# Mutations in a minibinder against a Solirubrobacterales nucleotidyltransferase domain

The target was a nucleotidyltransferase domain-containing protein from Solirubrobacterales.

Target sequence: MIDERTIALASSRLTAAIPDAARVYLFGSAARQQTGPDSDLDFLVIEPIVEDRAKEAVRLRRAIGDVGVPVDVIVLDSTTAASRANVPGTMVHHALTDGRLLDAG

Starting binder: MSKELRDELEILDEFEKEHPEVGKKLKKALVEGKDPFVVSREKDGDFTITRRKIAGYDLTVIRDDKNKRLQGFVESPLLGIDYPVPLPMPPELQ

All structures and binding outcomes here were predicted by computation, and none was measured.

## Round 1

The binder received isoleucine in place of Glu42 (strand 1), which formed a salt bridge with target Lys55, and asparagine in place of Asp64 (strand 3), which grazed target Arg61. Predicted affinity decreased sharply. Asn64 remained peripheral and Ile42 only brushed the lysine, so the lost charge pair was the likelier cause.

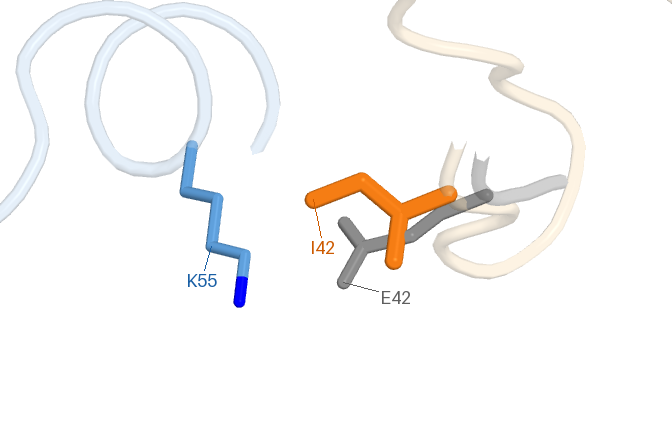
Isoleucine (orange) in place of Glu42 (gray), with target Lys55 (blue). Here and below, any dashes link polar atoms that lie close in one sampled model; the text goes by what most predictions agree on, which may be fewer bonds.

## Round 2

Lysine went in place of Arg6 (helix 1), aspartate in place of Tyr83 (loop) and isoleucine in place of Pro86 (strand 6). Only the proline had a steady contact, with target Asp72. Predicted binding was improved, making this the current lead. Asp83 paired with target Arg84 and touched target Thr90, while Ile86 added hydrophobic contact with target Ile74. Either could have helped.

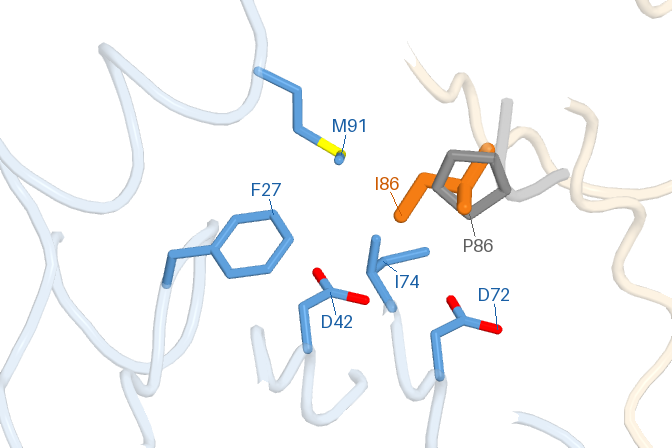
Isoleucine in place of Pro86, with target Phe27, Asp42, Asp72, Ile74 and Met91.

## Round 3

This round put serine in place of Asp46, a loop residue without steady contacts, and aspartate in place of Phe73 (strand 4), which lay against target Arg53. The pair was predicted to be severely damaging. The binder could not be placed reliably, so a need for nonpolar packing at position 73 was only a guess.

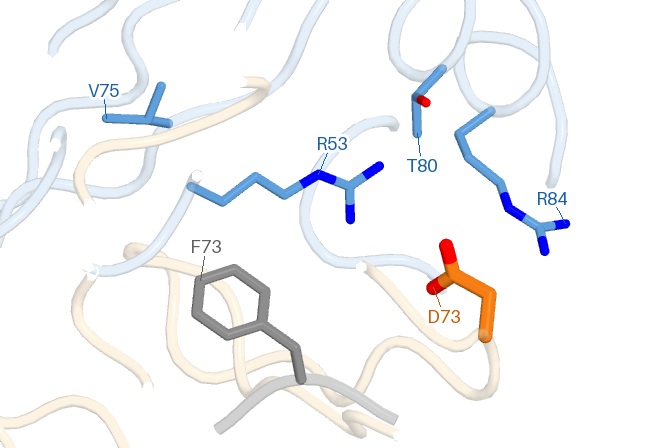
Aspartate in place of Phe73, overlaid on the earlier design's pose, with target Arg53, Val75, Thr80 and Arg84.

## Round 4

The mutations were serine in place of both Asp44 (strand 1) and Ile49 (strand 2), and glutamine in place of Glu75 (strand 4). Asp44 and Glu75 had paired with target Arg62 and Arg53 respectively, and Ile49 had covered the target's helical Ala54, Lys55 and Val58. Predicted binding was greatly reduced. Ser44 still hydrogen-bonded to its arginine, but both salt bridges disappeared, and serine was probably too small and polar to do Ile49's job.

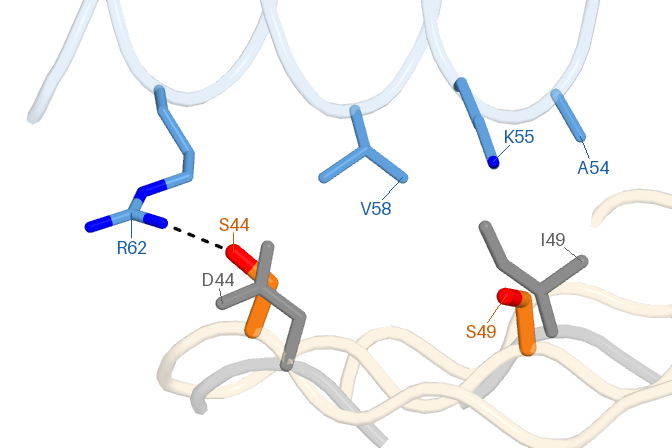
Serines in place of Asp44 and Ile49, with target Ala54, Lys55, Val58 and Arg62.

## Round 5

Tyrosine was tried in place of both Gln71 (strand 4), which hydrogen-bonded to the target's Val73 backbone and touched its Ile74, and Asp83, the partner of target Arg84 and Thr90. Predicted affinity decreased. Tyr71 bonded instead to the target's Asp72 and Val71 backbone, and Tyr83 made no lasting contact. Either change could have been responsible.

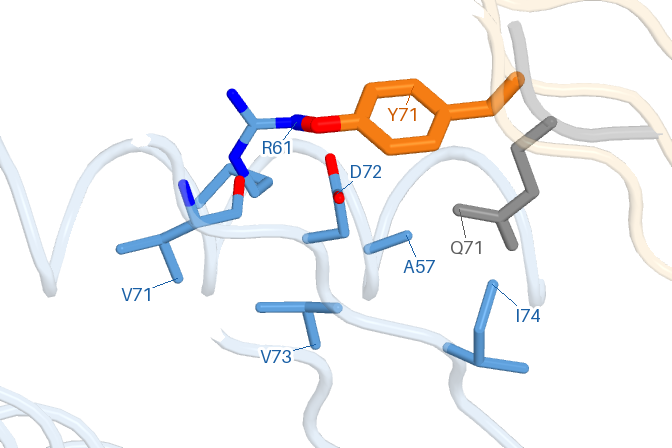
Tyrosine in place of Gln71, with target Ala57, Arg61, Val71, Asp72, Val73 and Ile74.

## Round 6

Tyrosine in place of Gln71 was combined with leucine in place of Lys25 (helix 2) and Val61 (strand 3), both outside the interface. The set was predicted to impair binding. Tyr71 kept the glutamine's contacts, but binder Asp82 lost a salt bridge to target Arg84 and binder Asp83 left target Thr90, possibly an indirect cost of the bulky ring.

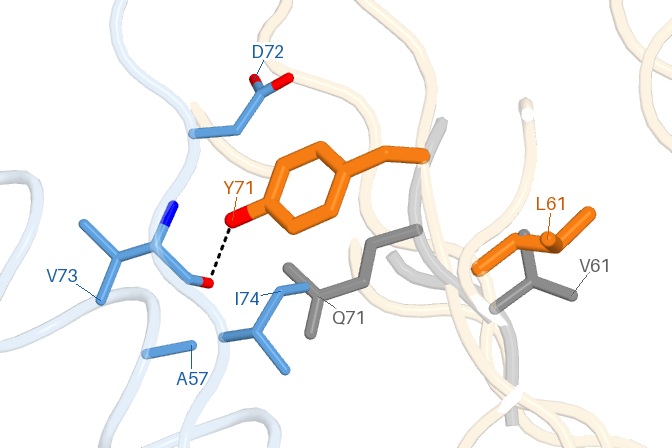
Tyrosine in place of Gln71 and leucine in place of Val61, with target Ala57, Asp72, Val73 and Ile74.

## Round 7

Tyrosine went in place of Asp44, the partner of target Arg62. On strand 2, glutamate went in place of Phe47, which covered target Val58, Arg61 and Arg62, and isoleucine in place of Arg51, which paired with target Asp52. Predicted affinity decreased steeply. Glu47 formed a salt bridge with target Arg61, apparently too little to offset the missing ring and the charge pairs lost at positions 44 and 51.

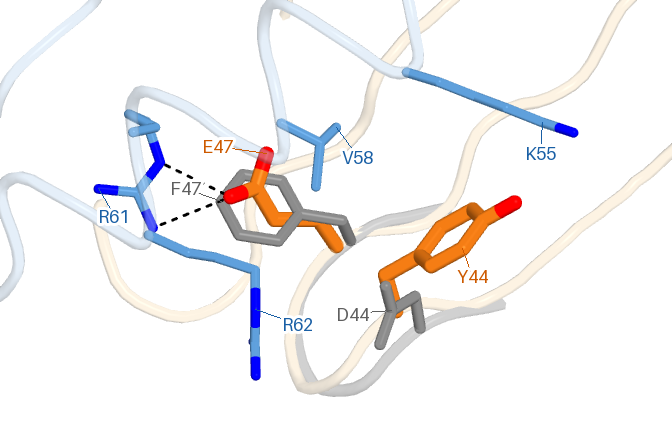
Glutamate in place of Phe47 and tyrosine in place of Asp44, with target Lys55, Val58, Arg61 and Arg62.

## Round 8

This variant had glutamate in place of Asp44, tyrosine in place of Asp83 and proline in place of Ile86, whose partners included target Arg62, Arg84 and Ile74 respectively. Predicted binding was reduced. The two reversions surrendered contacts gained in round 2, and Glu44 formed no salt bridge, suggesting that length mattered there as well as charge.

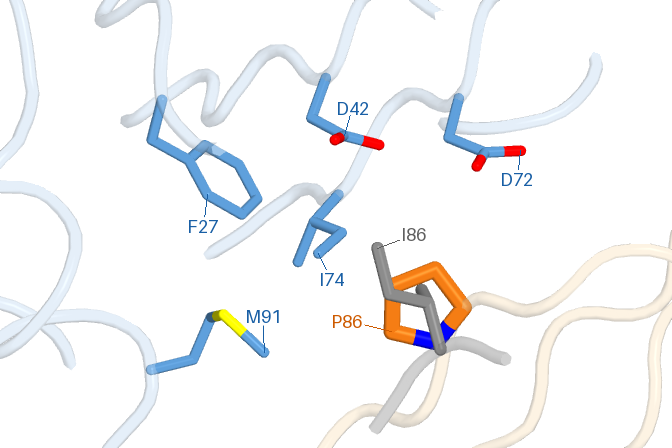
Proline in place of Ile86, with target Phe27, Asp42, Asp72, Ile74 and Met91.

## Round 9

The binder took lysine in place of Glu18 (helix 1), which touched target Gly89; isoleucine in place of Thr60 (strand 3), which grazed target Ala54; and serine in place of Glu75, the partner of target Arg53. Predicted binding was essentially unchanged, and the current lead stayed. Lys18 hydrogen-bonded to the glycine's backbone. Ser75 released the arginine, but binder Asp82 paired with it, perhaps compensating.

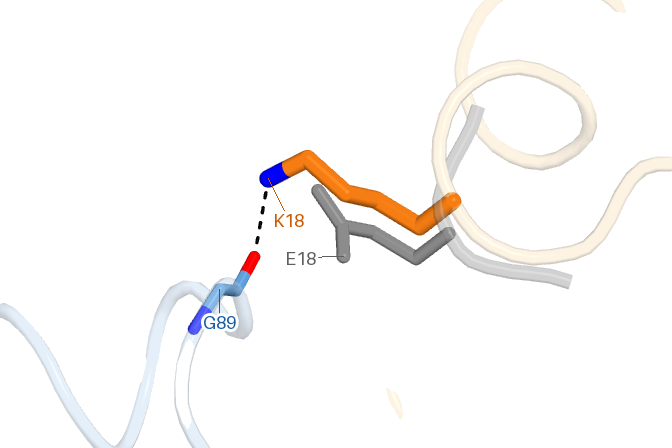
Lysine in place of Glu18, with target Gly89.

## Round 10

Tyrosine went in place of Arg51, tryptophan in place of the peripheral Asp64, and histidine in place of Arg69 (strand 4). Arg51 had paired with target Asp52, and Arg69 with target Asp40 and Asp72. The combination was predicted to be damaging. Hydrogen bonds to target Asp52 and Asp72 replaced the salt bridges, and probably suited these acidic sites less well than positive charges.

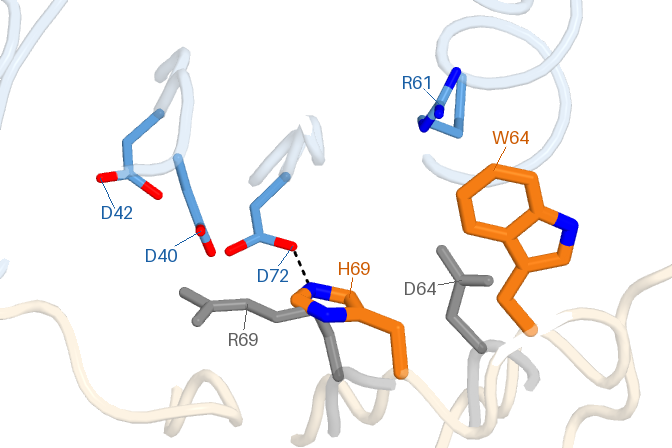
Histidine in place of Arg69 and tryptophan in place of Asp64, with target Asp40, Asp42, Arg61 and Asp72.

## Round 11

Serine was put in place of Pro36 (strand 1), outside the interface, and leucine in place of Phe73, which rested on target Arg53. Predicted affinity increased, and the variant became the current lead. Leu73 met the same arginine and Ser36 made no steady contact, so the contacts did not explain the gain.

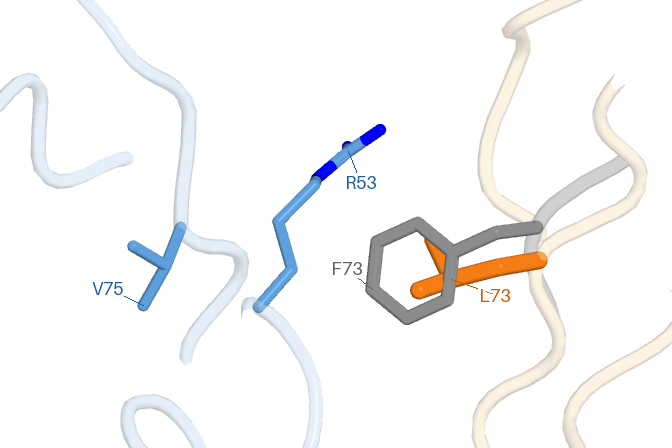
Leucine in place of Phe73, with target Arg53 and Val75.

## Round 12

The mutations were phenylalanine in place of Tyr57 (strand 3), glutamine in place of Glu75 and lysine in place of Leu78 (loop). Only Glu75 had a steady partner, target Arg53. Together they were predicted to be advantageous and were carried forward. Gln75 gave up the salt bridge, while binder Leu73 shifted onto target Ala54, and binder Glu18 and Gln71 settled against target Gly89 and Ile74. This repacking may have supplied the benefit.

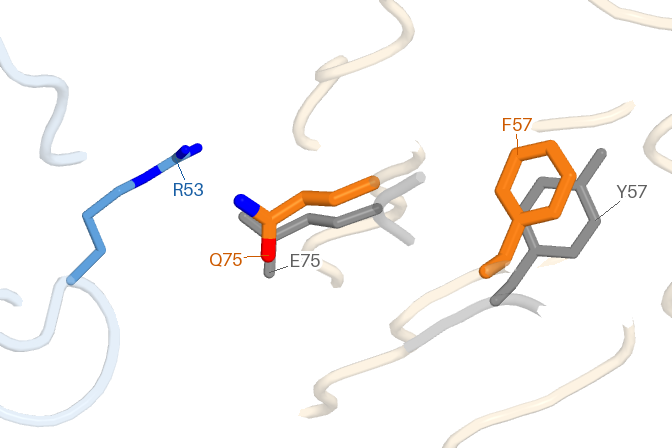
Glutamine in place of Glu75 and phenylalanine in place of Tyr57, with target Arg53.

## Round 13

Threonine went in place of Ile62 (strand 3) and phenylalanine in place of Leu73, both neighbors of target Ala54, with leucine in place of Ile86, which touched target Asp72 and Ile74. Predicted binding was reduced. Leu86 additionally reached target Met91, but Thr62 made only glancing contacts, Phe73 turned to target Arg53, and binder Ile49 lost target Val58. Looser packing along that helix was a plausible cause.

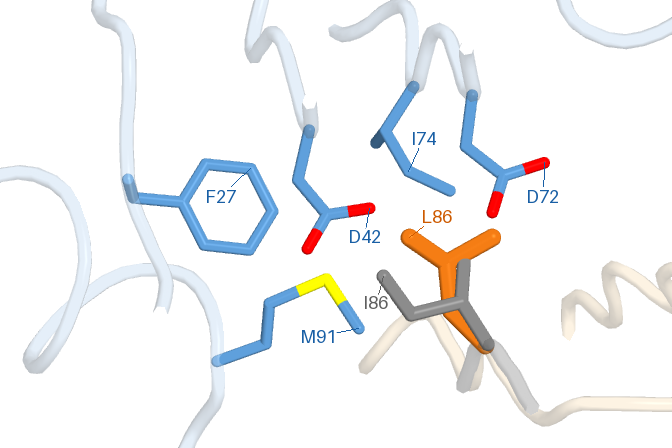
Leucine in place of Ile86, with target Phe27, Asp42, Asp72, Ile74 and Met91.

## Round 14

This round tried serine in place of Phe47, tyrosine in place of Leu73 and methionine in place of Ile86, whose contacts included target Val58, Ala54 and Ile74 respectively. Predicted affinity decreased. Ser47 hydrogen-bonded to target Arg61, Tyr73 bonded to the target's Val75 backbone, and Met86 reached target Phe27, Asp42 and Met91. These apparently did not repay the lost ring and the uncovering of target Ala54 and Ile74.

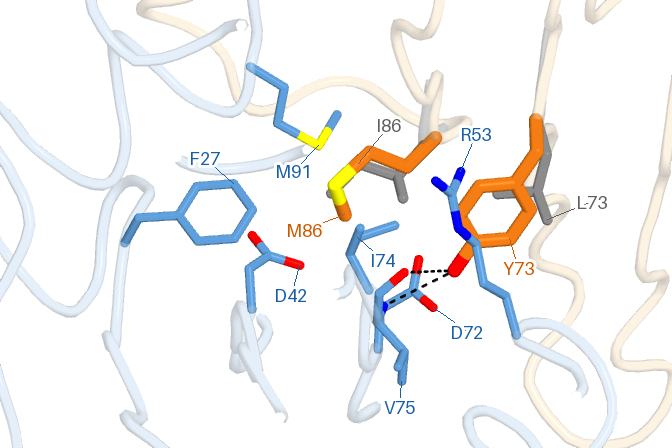
Methionine in place of Ile86 and tyrosine in place of Leu73, with target Phe27, Asp42, Arg53, Asp72, Ile74, Val75 and Met91.

## Round 15

The binder received methionine in place of Phe47, which lay along the target helix; glutamate in place of Arg51, the partner of target Asp52; and glycine in place of Gln75, which brushed target Arg53. The set was predicted to impair binding severely. Met47 missed target Arg62, and Glu51 sat near the aspartate, probably repelling it. Glycine may also have loosened the strand.

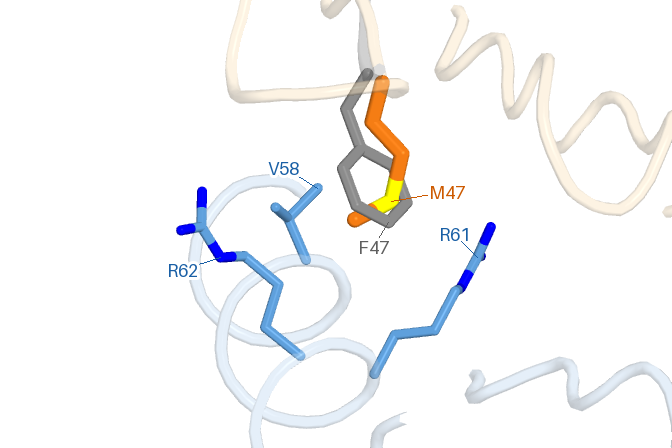
Methionine in place of Phe47, with target Val58, Arg61 and Arg62.

## Round 16

Tyrosine went in place of Asp46, which grazed target Arg62; lysine in place of Arg69, which bridged target Asp40 and Asp72; and histidine in place of Gln71, which bonded to the target's Val73 backbone. Predicted binding was reduced. Lys69 kept both salt bridges and Tyr46 had no steady partner, leaving the backbone hydrogen bond lost at His71 as the likeliest reason.

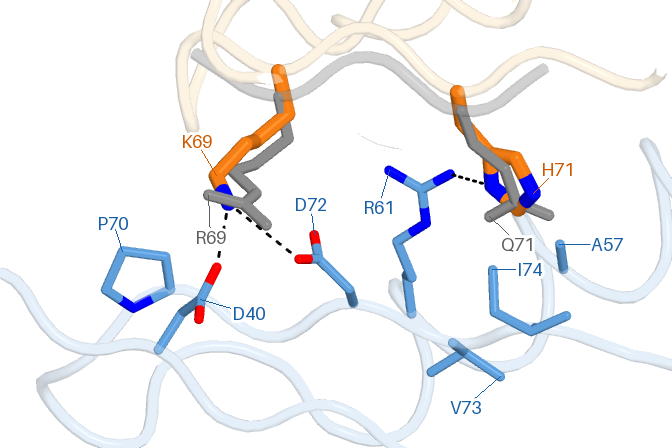
Lysine in place of Arg69 and histidine in place of Gln71, with target Asp40, Ala57, Arg61, Pro70, Asp72, Val73 and Ile74.

## Round 17

Two loop positions changed: glutamine in place of Asp83, the partner of target Arg84 and Thr90, and isoleucine in place of Met89, outside the interface. The pair was predicted to be tolerated, with no real gain, and was not kept. Gln83 only skimmed target Thr90 and Met91, suggesting that the salt bridge here was dispensable.

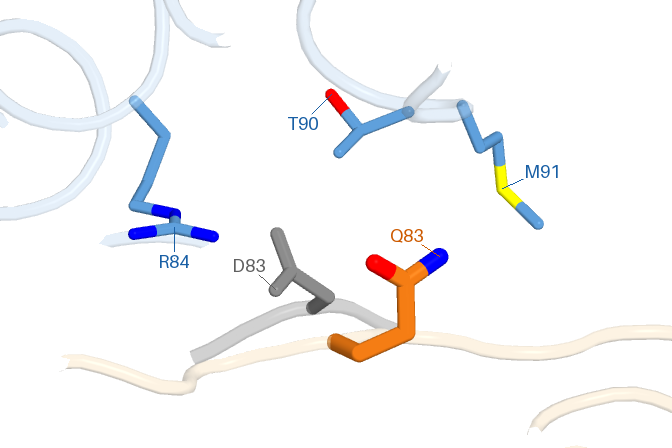
Glutamine in place of Asp83, with target Arg84, Thr90 and Met91.

## Round 18

This variant had proline in place of Asp44, which held target Arg62; phenylalanine in place of Leu73, which touched target Ala54; and serine in place of Asp82 (strand 5), which paired with target Arg53 and touched target Thr80. A large decrease in predicted affinity followed. Pro44 met target Val58 and Phe73 met target Arg53, but both salt bridges and position 44's backbone hydrogen bond were gone, probably outweighing the new contacts.

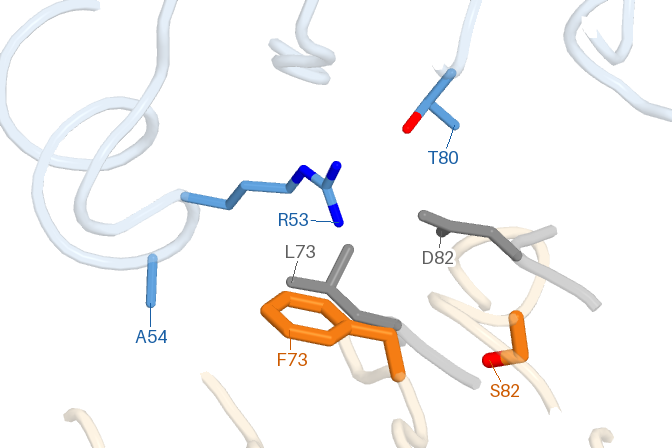
Serine in place of Asp82 and phenylalanine in place of Leu73, with target Arg53, Ala54 and Thr80.

## Round 19

Leucine went in place of Glu16 (helix 1), outside the interface; threonine in place of Ile49, which covered target Ala54, Lys55 and Val58; and tyrosine in place of Ile86, which touched target Asp72 and Ile74. Predicted binding was greatly reduced. Tyr86 lay against target Phe27, Asp42 and Ile74, while Thr49 scarcely reached the helix and binder Glu42 lost its salt bridge. As in round 4, a smaller, polar residue at position 49 was a likely contributor.

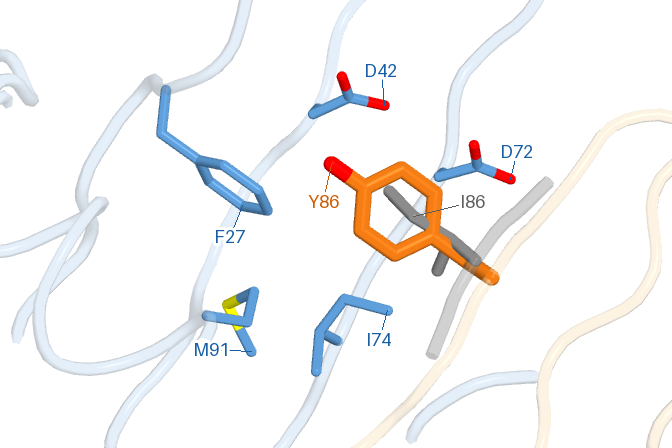
Tyrosine in place of Ile86, with target Phe27, Asp42, Asp72, Ile74 and Met91.

## The final design and what the predictions favored

The best design came from round 12 and combined the mutations of rounds 2, 11 and 12. Its predicted binding was greatly improved over the start, with a confidently modelled interface.

Final binder: MSKELKDELEILDEFEKEHPEVGKKLKKALVEGKDSFVVSREKDGDFTITRRKIAGFDLTVIRDDKNKRLQGLVQSPKLGIDDPVILPMPPELQ

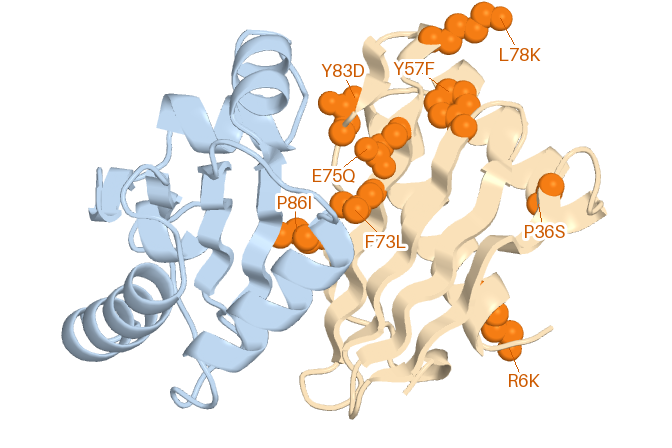
The final complex, with the target pale blue, the binder pale orange and side chains that differ from the start as orange spheres.

Because mutations came in groups, preferences at single positions were inferred. The predictions favored nonpolar binder side chains along the target helix bearing Ala54 and Val58: phenylalanine at 47, isoleucine at 49 and 62, and leucine at 73. They also favored Ile86 against target Ile74, and Gln71 bonded to the target's Val73 backbone.

Around this core, they favored complementary charges: binder Glu42, Asp44 and Asp82 facing target Lys55, Arg62 and Arg53, binder Arg51 facing target Asp52, and binder Arg69 facing target Asp40 and Asp72. The charges at binder positions 75 and 83 appeared optional.

The predictions disfavored variants with small or polar residues in the core, rings at 71 or 73, or a removed or reversed charge at 42, 44, 51 or 69, even when new contacts formed.